# Nanobody substitutions against an Actinomycetes ATP-binding protein

The target was an ATP-binding protein from Actinomycetes, possibly just one domain of it. The site was mostly helical, with a hydrophobic patch beside a stretch rich in charged side chains. All structures and effects here were predicted, and none rests on a binding measurement.

Target sequence: MTPQAAQAAVDSACRRLRLPTVRAVIDEAVKVAEREQLTSHGFLAELLLAECDDRDRRSTLRRVAAAGFPRQKWLGDFDF

Starting nanobody (VHH), 118 residues: QVQLVETGGGLVQAGGSLRLSCATSGFPIAFYTMGWYRQAPGKERELVASIAVTGSTEYADSVKGRFTISRDNAKNTISLEMNSLKPDDTAVYYCNIEGFTRGYGYNWGQGTQVTVSS

Here is the predicted structure of the unmutated complex.
């Protein structure tokens, strides 16, 4: 598989699997992985865990907004 | 070794501007939500701005519209542009990961002092 085909396949799979965080960061994440000399498992773990963390953050933001909490209170009260 | 080095603080008159910078090492920020915190004398450290891995930002109400957080993942740096500064913004400013994840978030830099005079 060529690098261009791999890049397109990752983009398409992220859309199908609903991985918007991976899709948004993948090109930059690859460069960071090369610079930091991450192992293949290390890179994949960091990437997938970033998706999990961002998904949880978005879910928390939606629940706080729906409950009517001020954003300043959310940033101070729920992150601790 | 995780290191966070904050720079760019100083003394400025009310209404003025400053730009803070945070150089990080020991972890790649590209995979983490990053934040700027501040701590005024006698107060607890508070998160004032955060920036997600996607670039999405959130701000405390007290700074919204005046502060802008940004990140440069290639340089492992985050920045805080502060405009329309008020005396109430006087604090030591710190950068860090937002929360604890994957063993990170425990280390703090020395911070950078921002003093806003009337």
């Amino acid at each position: 598989m060529t690098p261009q085909a791999a890049q397109a396949a990752v983009d398409s799979a992220c859309r199908r699997l609903r991985l918007p965080t991976v899709r948004a960061v993948i090109d930059e994440a690859v460069k960071v992985a090369e610079r930091e000399q991450l192992t293949s498992h290390g890179f994949l773990a960091e990437l997938l865990l970033a998706e999990c963390d961002d998904r949880d953050r978005r879910s928390t933001l939606r629940r706080v907004a729906a409950a009517g909490f001020p954003r300043q209170k959310w940033l101070g009260d729920f992150d601790f | 070794q995780v290191q966070l080095v904050e720079t760019g603080g100083g003394l400025v008159q009310a209404g003025g501007s400053l730009r803070l910078s945070c150089a990080t090492s020991g972890f790649p920020i590209a995979f983490y939500t990053m934040g700027w915190y501040r701590q005024a004398p006698g107060k607890e450290r508070e998160l004032v701005a955060s920036i997600a891995v996607t670039g999405s930002t959130e701000y405390a109400d007290s700074v919204k519209g005046r502060f802008t957080i940004s990140r440069d993942n290639a340089k492992n740096t985050i920045s805080l542009e502060m405009n329309s500064l008020k005396p109430d913004d006087t604090a030591v400013y710190y950068c860090n990961i937002e929360g604890f994840t994957r063993g990170y978030g425990y280390n703090w830099g020395q911070g950078t002092q921002v003093t806003v005079s009337s």

Residues are numbered sequentially along each chain, without an antibody numbering scheme. Every substitution was made in the binder, and each mutant was compared with the template, meaning the best design up to that point.

## Pro28Leu

Pro28Leu was favored by the calculation and became the template. In CDR1, proline had rested against target Val32, whereas leucine reached target Glu36 and Leu38. The longer nonpolar side chain plausibly suited this edge of the hydrophobic patch, although binder Tyr32 lost its hydrogen bond to target Glu46.

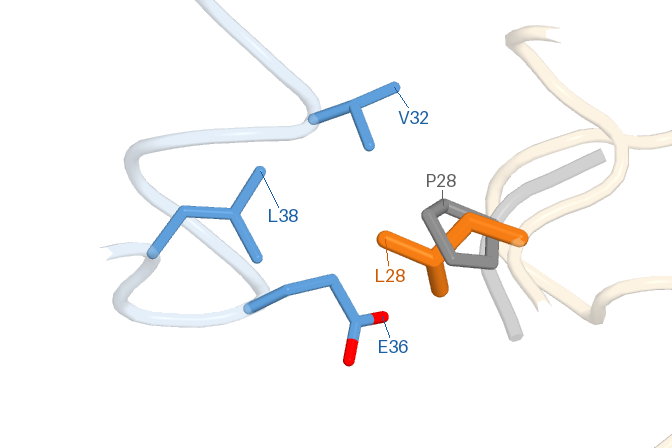
Pro28Leu with target Val32, Glu36 and Leu38, showing the old side chain in gray, the new one in orange and target residues in blue. In every panel, a dashed line is a polar contact in that particular model; the text counts only contacts that most of the models share.

## Leu28Ile + Phe31Trp

Leu28Ile + Phe31Trp underperformed in silico and was dropped. Isoleucine kept target Glu36 but lost Leu38. Tryptophan retained the CDR1 phenylalanine's contacts with target Ala29, Val32, Leu38, Glu46 and Leu47, and added Phe43. That wider coverage did not yield a better design, though either substitution could have been responsible.

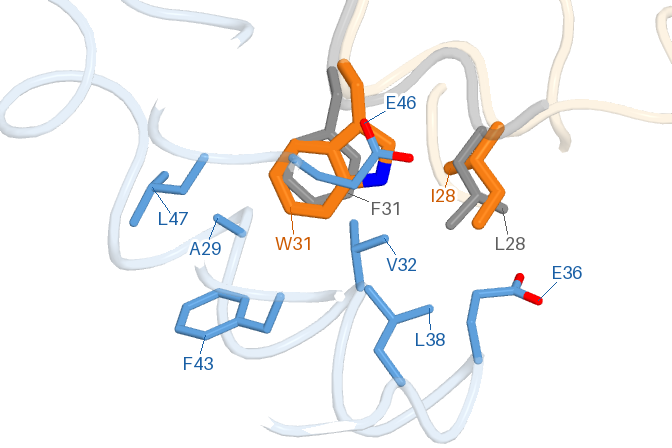
Leu28Ile + Phe31Trp with target Ala29, Val32, Glu36, Leu38, Phe43, Glu46 and Leu47.

## Ala52Asn

Ala52Asn came out behind in the prediction, so the template stayed. Neither side chain at this CDR2 position made a lasting contact with the target, and the contacts left the decline unexplained.

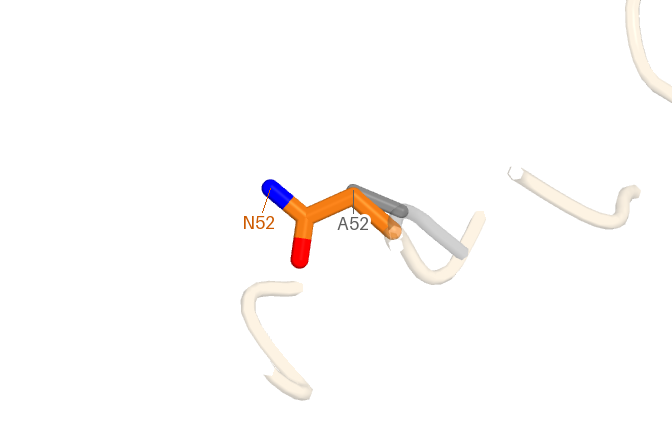
Ala52Asn, with no target residue near enough to be drawn.

## Leu28Tyr + Phe31Tyr + Val53Leu

The calculation strongly disfavored Leu28Tyr + Phe31Tyr + Val53Leu, which was discarded. Binder Tyr28 added a contact with target Val32, and binder Leu53 in CDR2 added one with target Thr21. Binder Tyr31 hydrogen-bonded to the backbone of target Ala29 but lost target Leu47. A hydroxyl may have fitted poorly in this nonpolar patch, but the three substitutions were not separated.

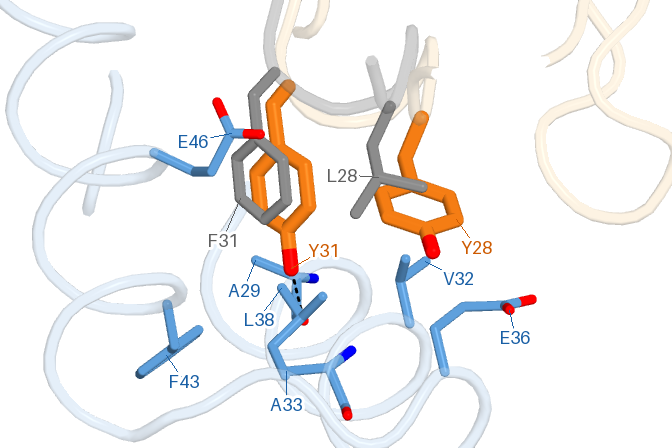
Leu28Tyr and Phe31Tyr with target Ala29, Val32, Glu36, Leu38, Phe43 and Glu46.

## Phe100Asn

Phe100Asn came out level with the template and was not kept. The CDR3 phenylalanine had lain against target Phe78 and Phe80, while asparagine only grazed target Asp79. Those aromatic contacts apparently contributed little.

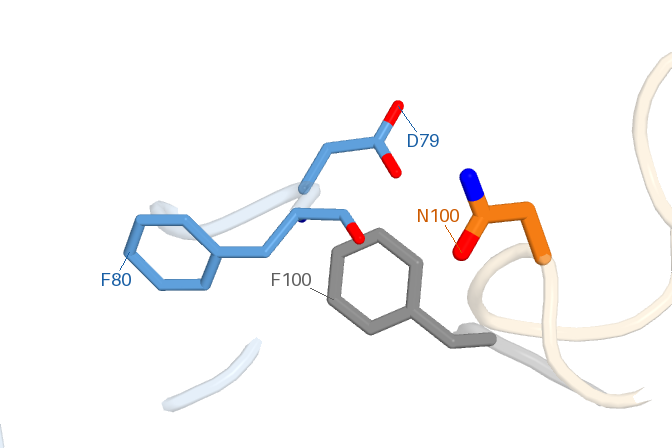
Phe100Asn with target Asp79 and Phe80, the old binder overlaid on the new pose.

## Phe31Val + Thr54Ala + Glu98Asp

Phe31Val + Thr54Ala + Glu98Asp fell far behind in the prediction and was rejected. No reliable binding arrangement emerged. In the template, binder Phe31 had covered the hydrophobic patch, Thr54 had touched target Ala24, and binder Glu98 had formed a salt bridge with target Arg57. All three replacements were shorter, so they may have failed to reach these partners.

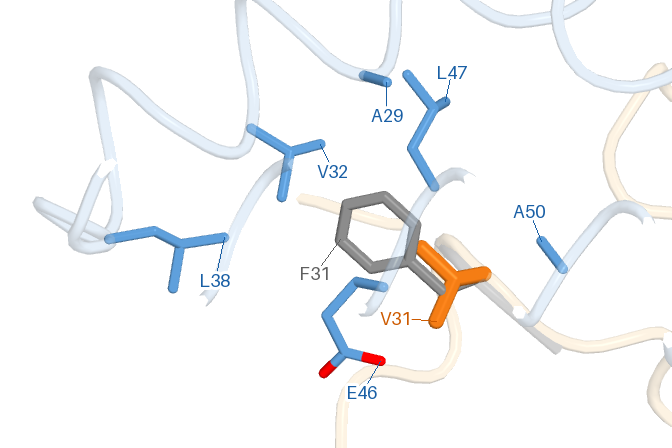
Phe31Val overlaid on the template's pose, with target Ala29, Val32, Leu38, Glu46 and Leu47.

## Thr54Ser

Thr54Ser made no appreciable difference in silico, and threonine stayed. Removing the methyl group in CDR2 loosened the contact with target Ala24, while binder Val53 picked up target Thr21. The methyl seemed dispensable.

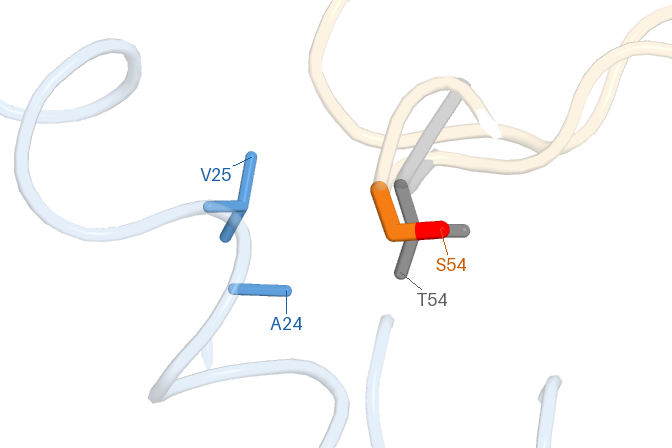
Thr54Ser with target Ala24 and Val25.

## Phe31Met + Tyr32Asn + Tyr106Phe

Phe31Met + Tyr32Asn + Tyr106Phe underperformed by a wide margin and was set aside. The mutant could not be placed reliably on the target. Binder Tyr32 in CDR1 and Tyr106 in CDR3 had made only glancing contacts, so exchanging the well-embedded ring of binder Phe31 for a flexible methionine was the likeliest cause, though it was not tested alone.

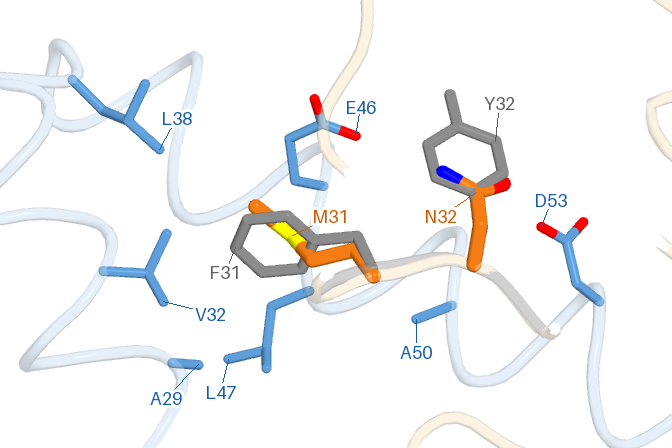
Phe31Met and Tyr32Asn overlaid on the template's pose, with target Ala29, Val32, Leu38, Glu46, Leu47 and Asp53.

## Ala30Phe + Ala52Asn

Ala30Phe + Ala52Asn outperformed the template in silico and replaced it. In CDR1, alanine had touched only target Val32, but phenylalanine also spread over target Val25, Glu28 and Ala29 along the helix. Binder Asn52 now hydrogen-bonded to target Asp54 and lay against target Arg57, and binder Tyr32 regained its hydrogen bond to target Glu46.

Ala52Asn alone had been disfavored, so the new ring may have seated the binder in a way that gave the amide a partner. Ala30Phe was never tried by itself.

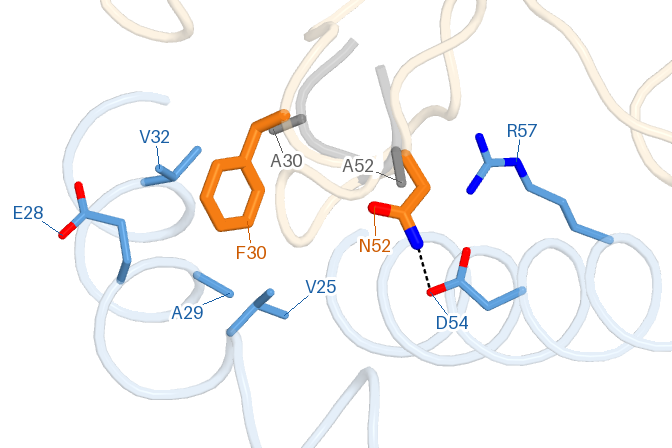
Ala30Phe + Ala52Asn with target Val25, Glu28, Ala29, Val32, Asp54 and Arg57.

## Phe30Leu

Phe30Leu was heavily disfavored by the calculation, and phenylalanine was retained. Leucine kept target Glu28, Ala29 and Val32 but no longer reached Val25. The binder moved, with its Phe31 losing target Leu38 and its Asn52 losing packing against target Asp54. This single substitution suggested that hydrophobicity alone was insufficient, and that the ring's reach helped position both CDR1 and CDR2.

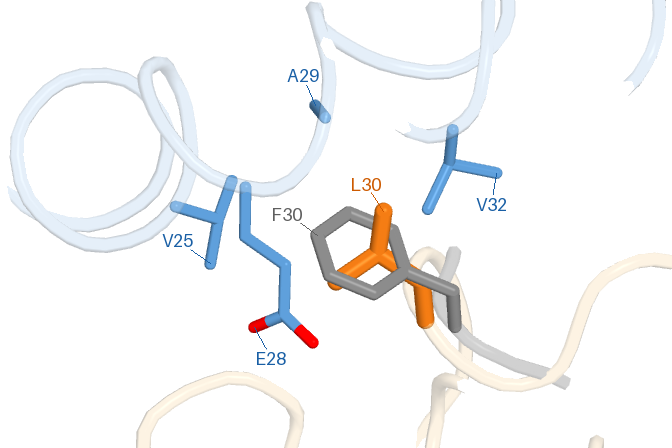
Phe30Leu with target Val25, Glu28, Ala29 and Val32.

## Phe100Asn

On the current template, Phe100Asn was neither favored nor disfavored, and it was not adopted. Phenylalanine had been touching target Asp56, while asparagine found no consistent partner and the binder settled differently. Once more the ring appeared unnecessary.

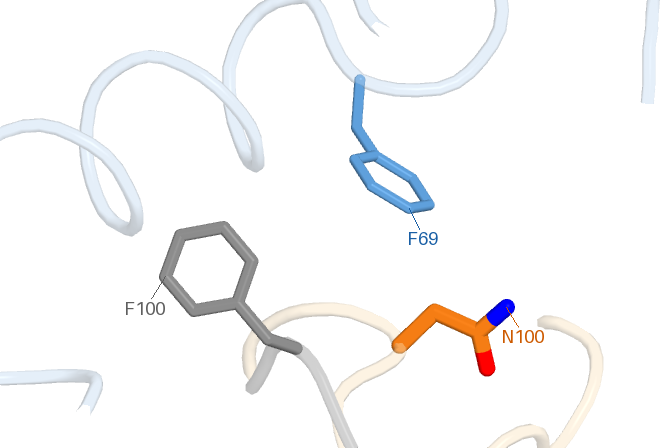
Phe100Asn with target Phe69, the old binder overlaid on the new pose.

## Gly99Ser

Gly99Ser came out ahead in the prediction and was carried forward. Glycine had made no stable contact, whereas serine hydrogen-bonded to target Asp53 as binder Thr101 lost its own bond to that residue. The gain may have come from a better-placed donor for the carboxylate, or from a less flexible CDR3.

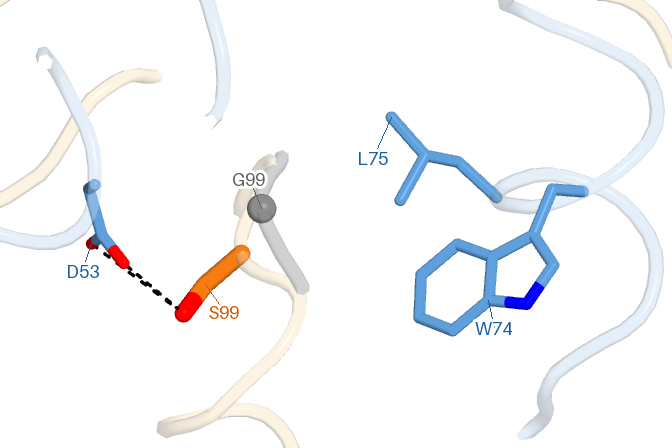
Gly99Ser with target Asp53, Trp74 and Leu75.

## Ser50Asp

Ser50Asp performed on a par with the template in silico and was not kept. The CDR2 serine had hydrogen-bonded to target Arg57 and Arg71, and aspartate exchanged these bonds for a salt bridge with Arg57. The charge pairing may simply have offset what was lost.

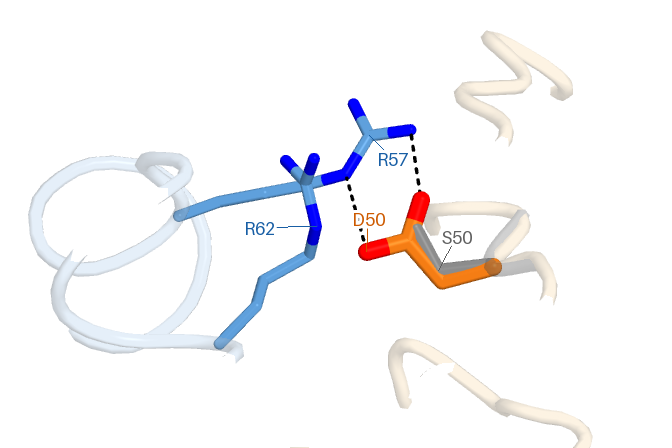
Ser50Asp with target Arg57 and Arg62, the old binder overlaid on the new pose.

## Ser50Asp + Glu98Leu + Phe100Asn

The calculation favored Ser50Asp + Glu98Leu + Phe100Asn, which became the template. Binder Asp50 again paired with target Arg57. In CDR3, Leu98 gave up glutamate's salt bridge, by then with target Arg71, but kept the contact with target Leu75, a natural partner for a nonpolar side chain. Binder Asn100 lost the ring's contacts with target Trp74 and Leu75 and gained a hydrogen bond to target Asp56.

Ser50Asp and Phe100Asn had each been neutral alone, which pointed to Glu98Leu or to cooperation among the three, without settling the matter.

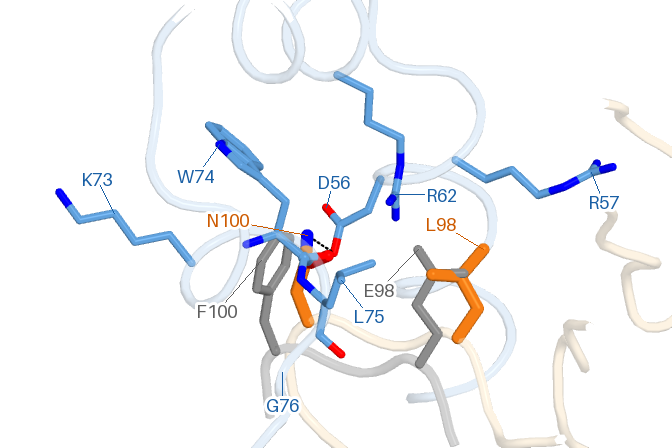
Glu98Leu and Phe100Asn with target Asp56, Arg57, Arg62, Trp74 and Leu75.

## Leu98Phe

Leu98Phe was disfavored by the calculation, so leucine stayed. The ring lay against target Arg57 and Arg62 instead of Leu75. The binder was displaced, and its Phe30 lost target Val25. The bulkier side chain probably did not fit where leucine had.

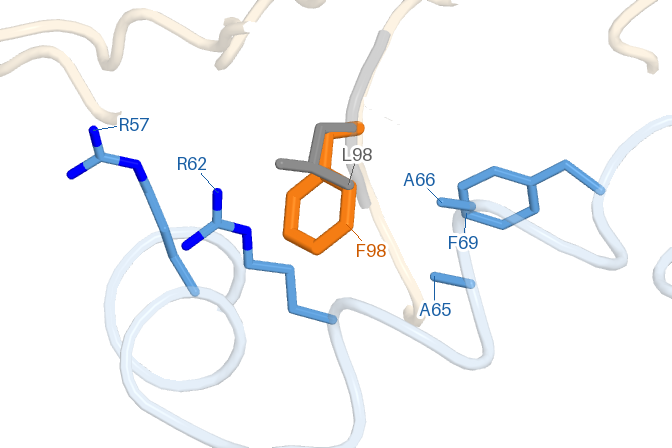
Leu98Phe with target Arg57, Arg62, Ala65, Ala66 and Phe69, the old binder overlaid on the new pose.

## Tyr32Pro

Tyr32Pro came out behind the template and was dropped. Tyrosine had contacted and hydrogen-bonded to target Glu46, while proline only brushed target Asp53. The binder changed position, and its Leu98 lost target Leu75. Proline's restricted backbone may have distorted CDR1.

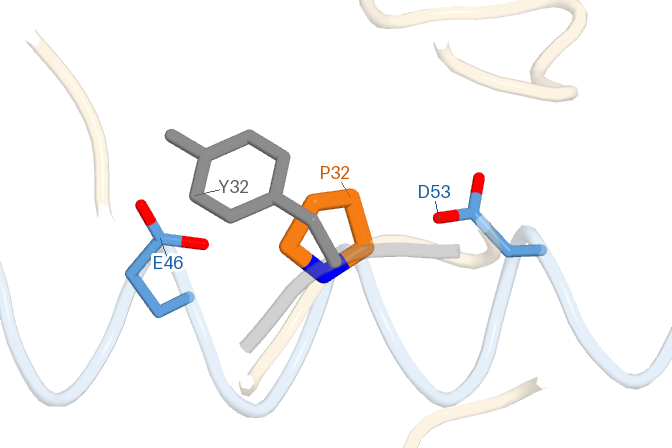
Tyr32Pro with target Glu46 and Asp53.

## Phe31Asp + Asn100Leu + Thr101Gln

Phe31Asp + Asn100Leu + Thr101Gln underperformed badly in silico and was discarded. Binder Asp31 lost the ring's nonpolar contacts and put a negative charge beside target Glu46. In CDR3, Leu100 could not hydrogen-bond to target Asp56, and Gln101, like threonine, made only faint contacts. The binder also moved. An acid in the hydrophobic patch was the most plausible cause, although it was not isolated.

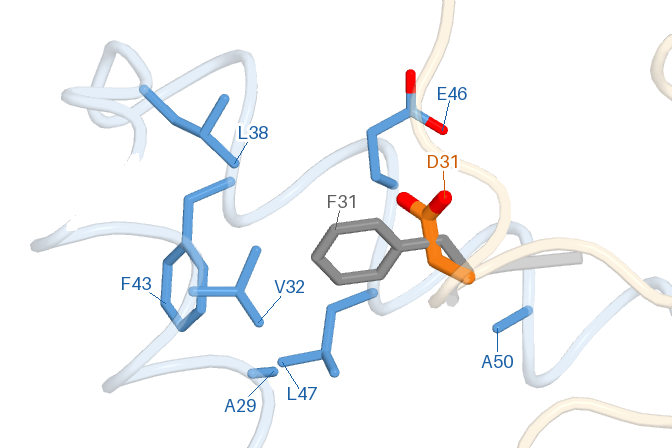
Phe31Asp with target Ala29, Val32, Leu38, Phe43, Glu46 and Leu47.

## Tyr32Asn

Tyr32Asn left the prediction essentially unchanged and was not adopted. Asparagine lost both the packing and the hydrogen bond with target Glu46, and made no regular contact of its own. This suggested that those interactions were expendable, and that Tyr32Pro had suffered from proline itself.

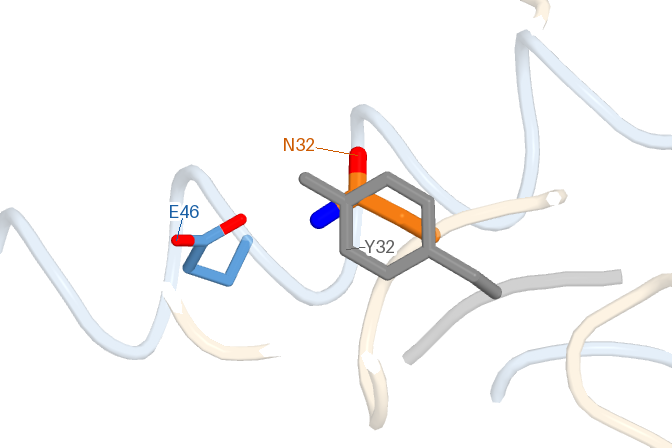
Tyr32Asn with target Glu46.

## Thr57Trp

Thr57Trp tied with the template in silico, so threonine remained. Both side chains at this CDR2 position only skimmed target Arg57, and the extra bulk apparently found nothing to engage.

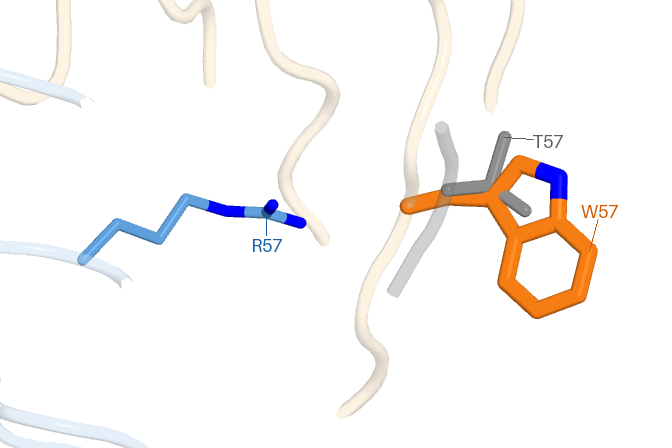
Thr57Trp with target Arg57.

## Resulting design

The best design was Pro28Leu + Ala30Phe + Ser50Asp + Ala52Asn + Glu98Leu + Gly99Ser + Phe100Asn. It came out far ahead of the starting nanobody, with a confidently predicted interface.

Final sequence: QVQLVETGGGLVQAGGSLRLSCATSGFLIFFYTMGWYRQAPGKERELVADINVTGSTEYADSVKGRFTISRDNAKNTISLEMNSLKPDDTAVYYCNILSNTRGYGYNWGQGTQVTVSS

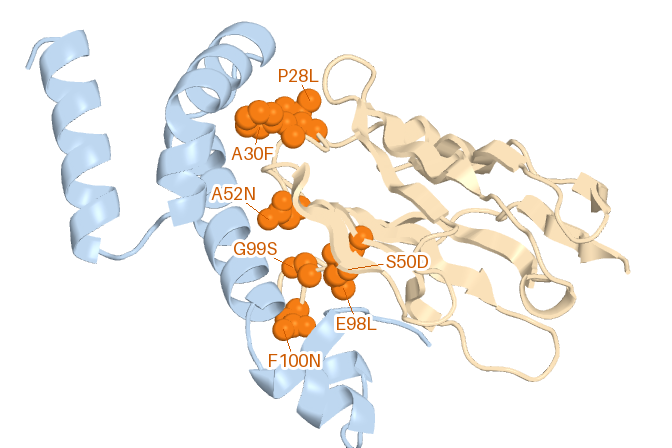
The whole final complex, with the target in pale blue, the binder in pale orange and side chains that differ from the start as orange spheres.

## What the predictions favored for this target

The predictions favored a nonpolar CDR1 over the target's hydrophobic patch. Binder Leu28 met target Glu36 and Leu38, binder Phe30 spanned the helix face from target Val25 to Val32, and binder Phe31 lay among target Ala29, Val32, Leu38 and Leu47. Every mutant that replaced either phenylalanine fell behind, although position 31 was only ever changed alongside others.

On the charged stretch, the favored design used short polar side chains: binder Asn52 for target Asp54, Ser99 for target Asp53 and Asn100 for target Asp56, with binder Asp50 opposite target Arg57. Only Ser99 helped as a single substitution. Binder Arg102, never varied, formed salt bridges with target Glu46 and Asp53, and leucine was preferred to phenylalanine at binder position 98, beside target Leu75.

The calculations argued against shrinking binder Phe30, placing proline at binder position 32 and, less directly, putting an acid at binder position 31. Binder positions 54 and 57 tolerated the single substitutions tried, but gained nothing from them.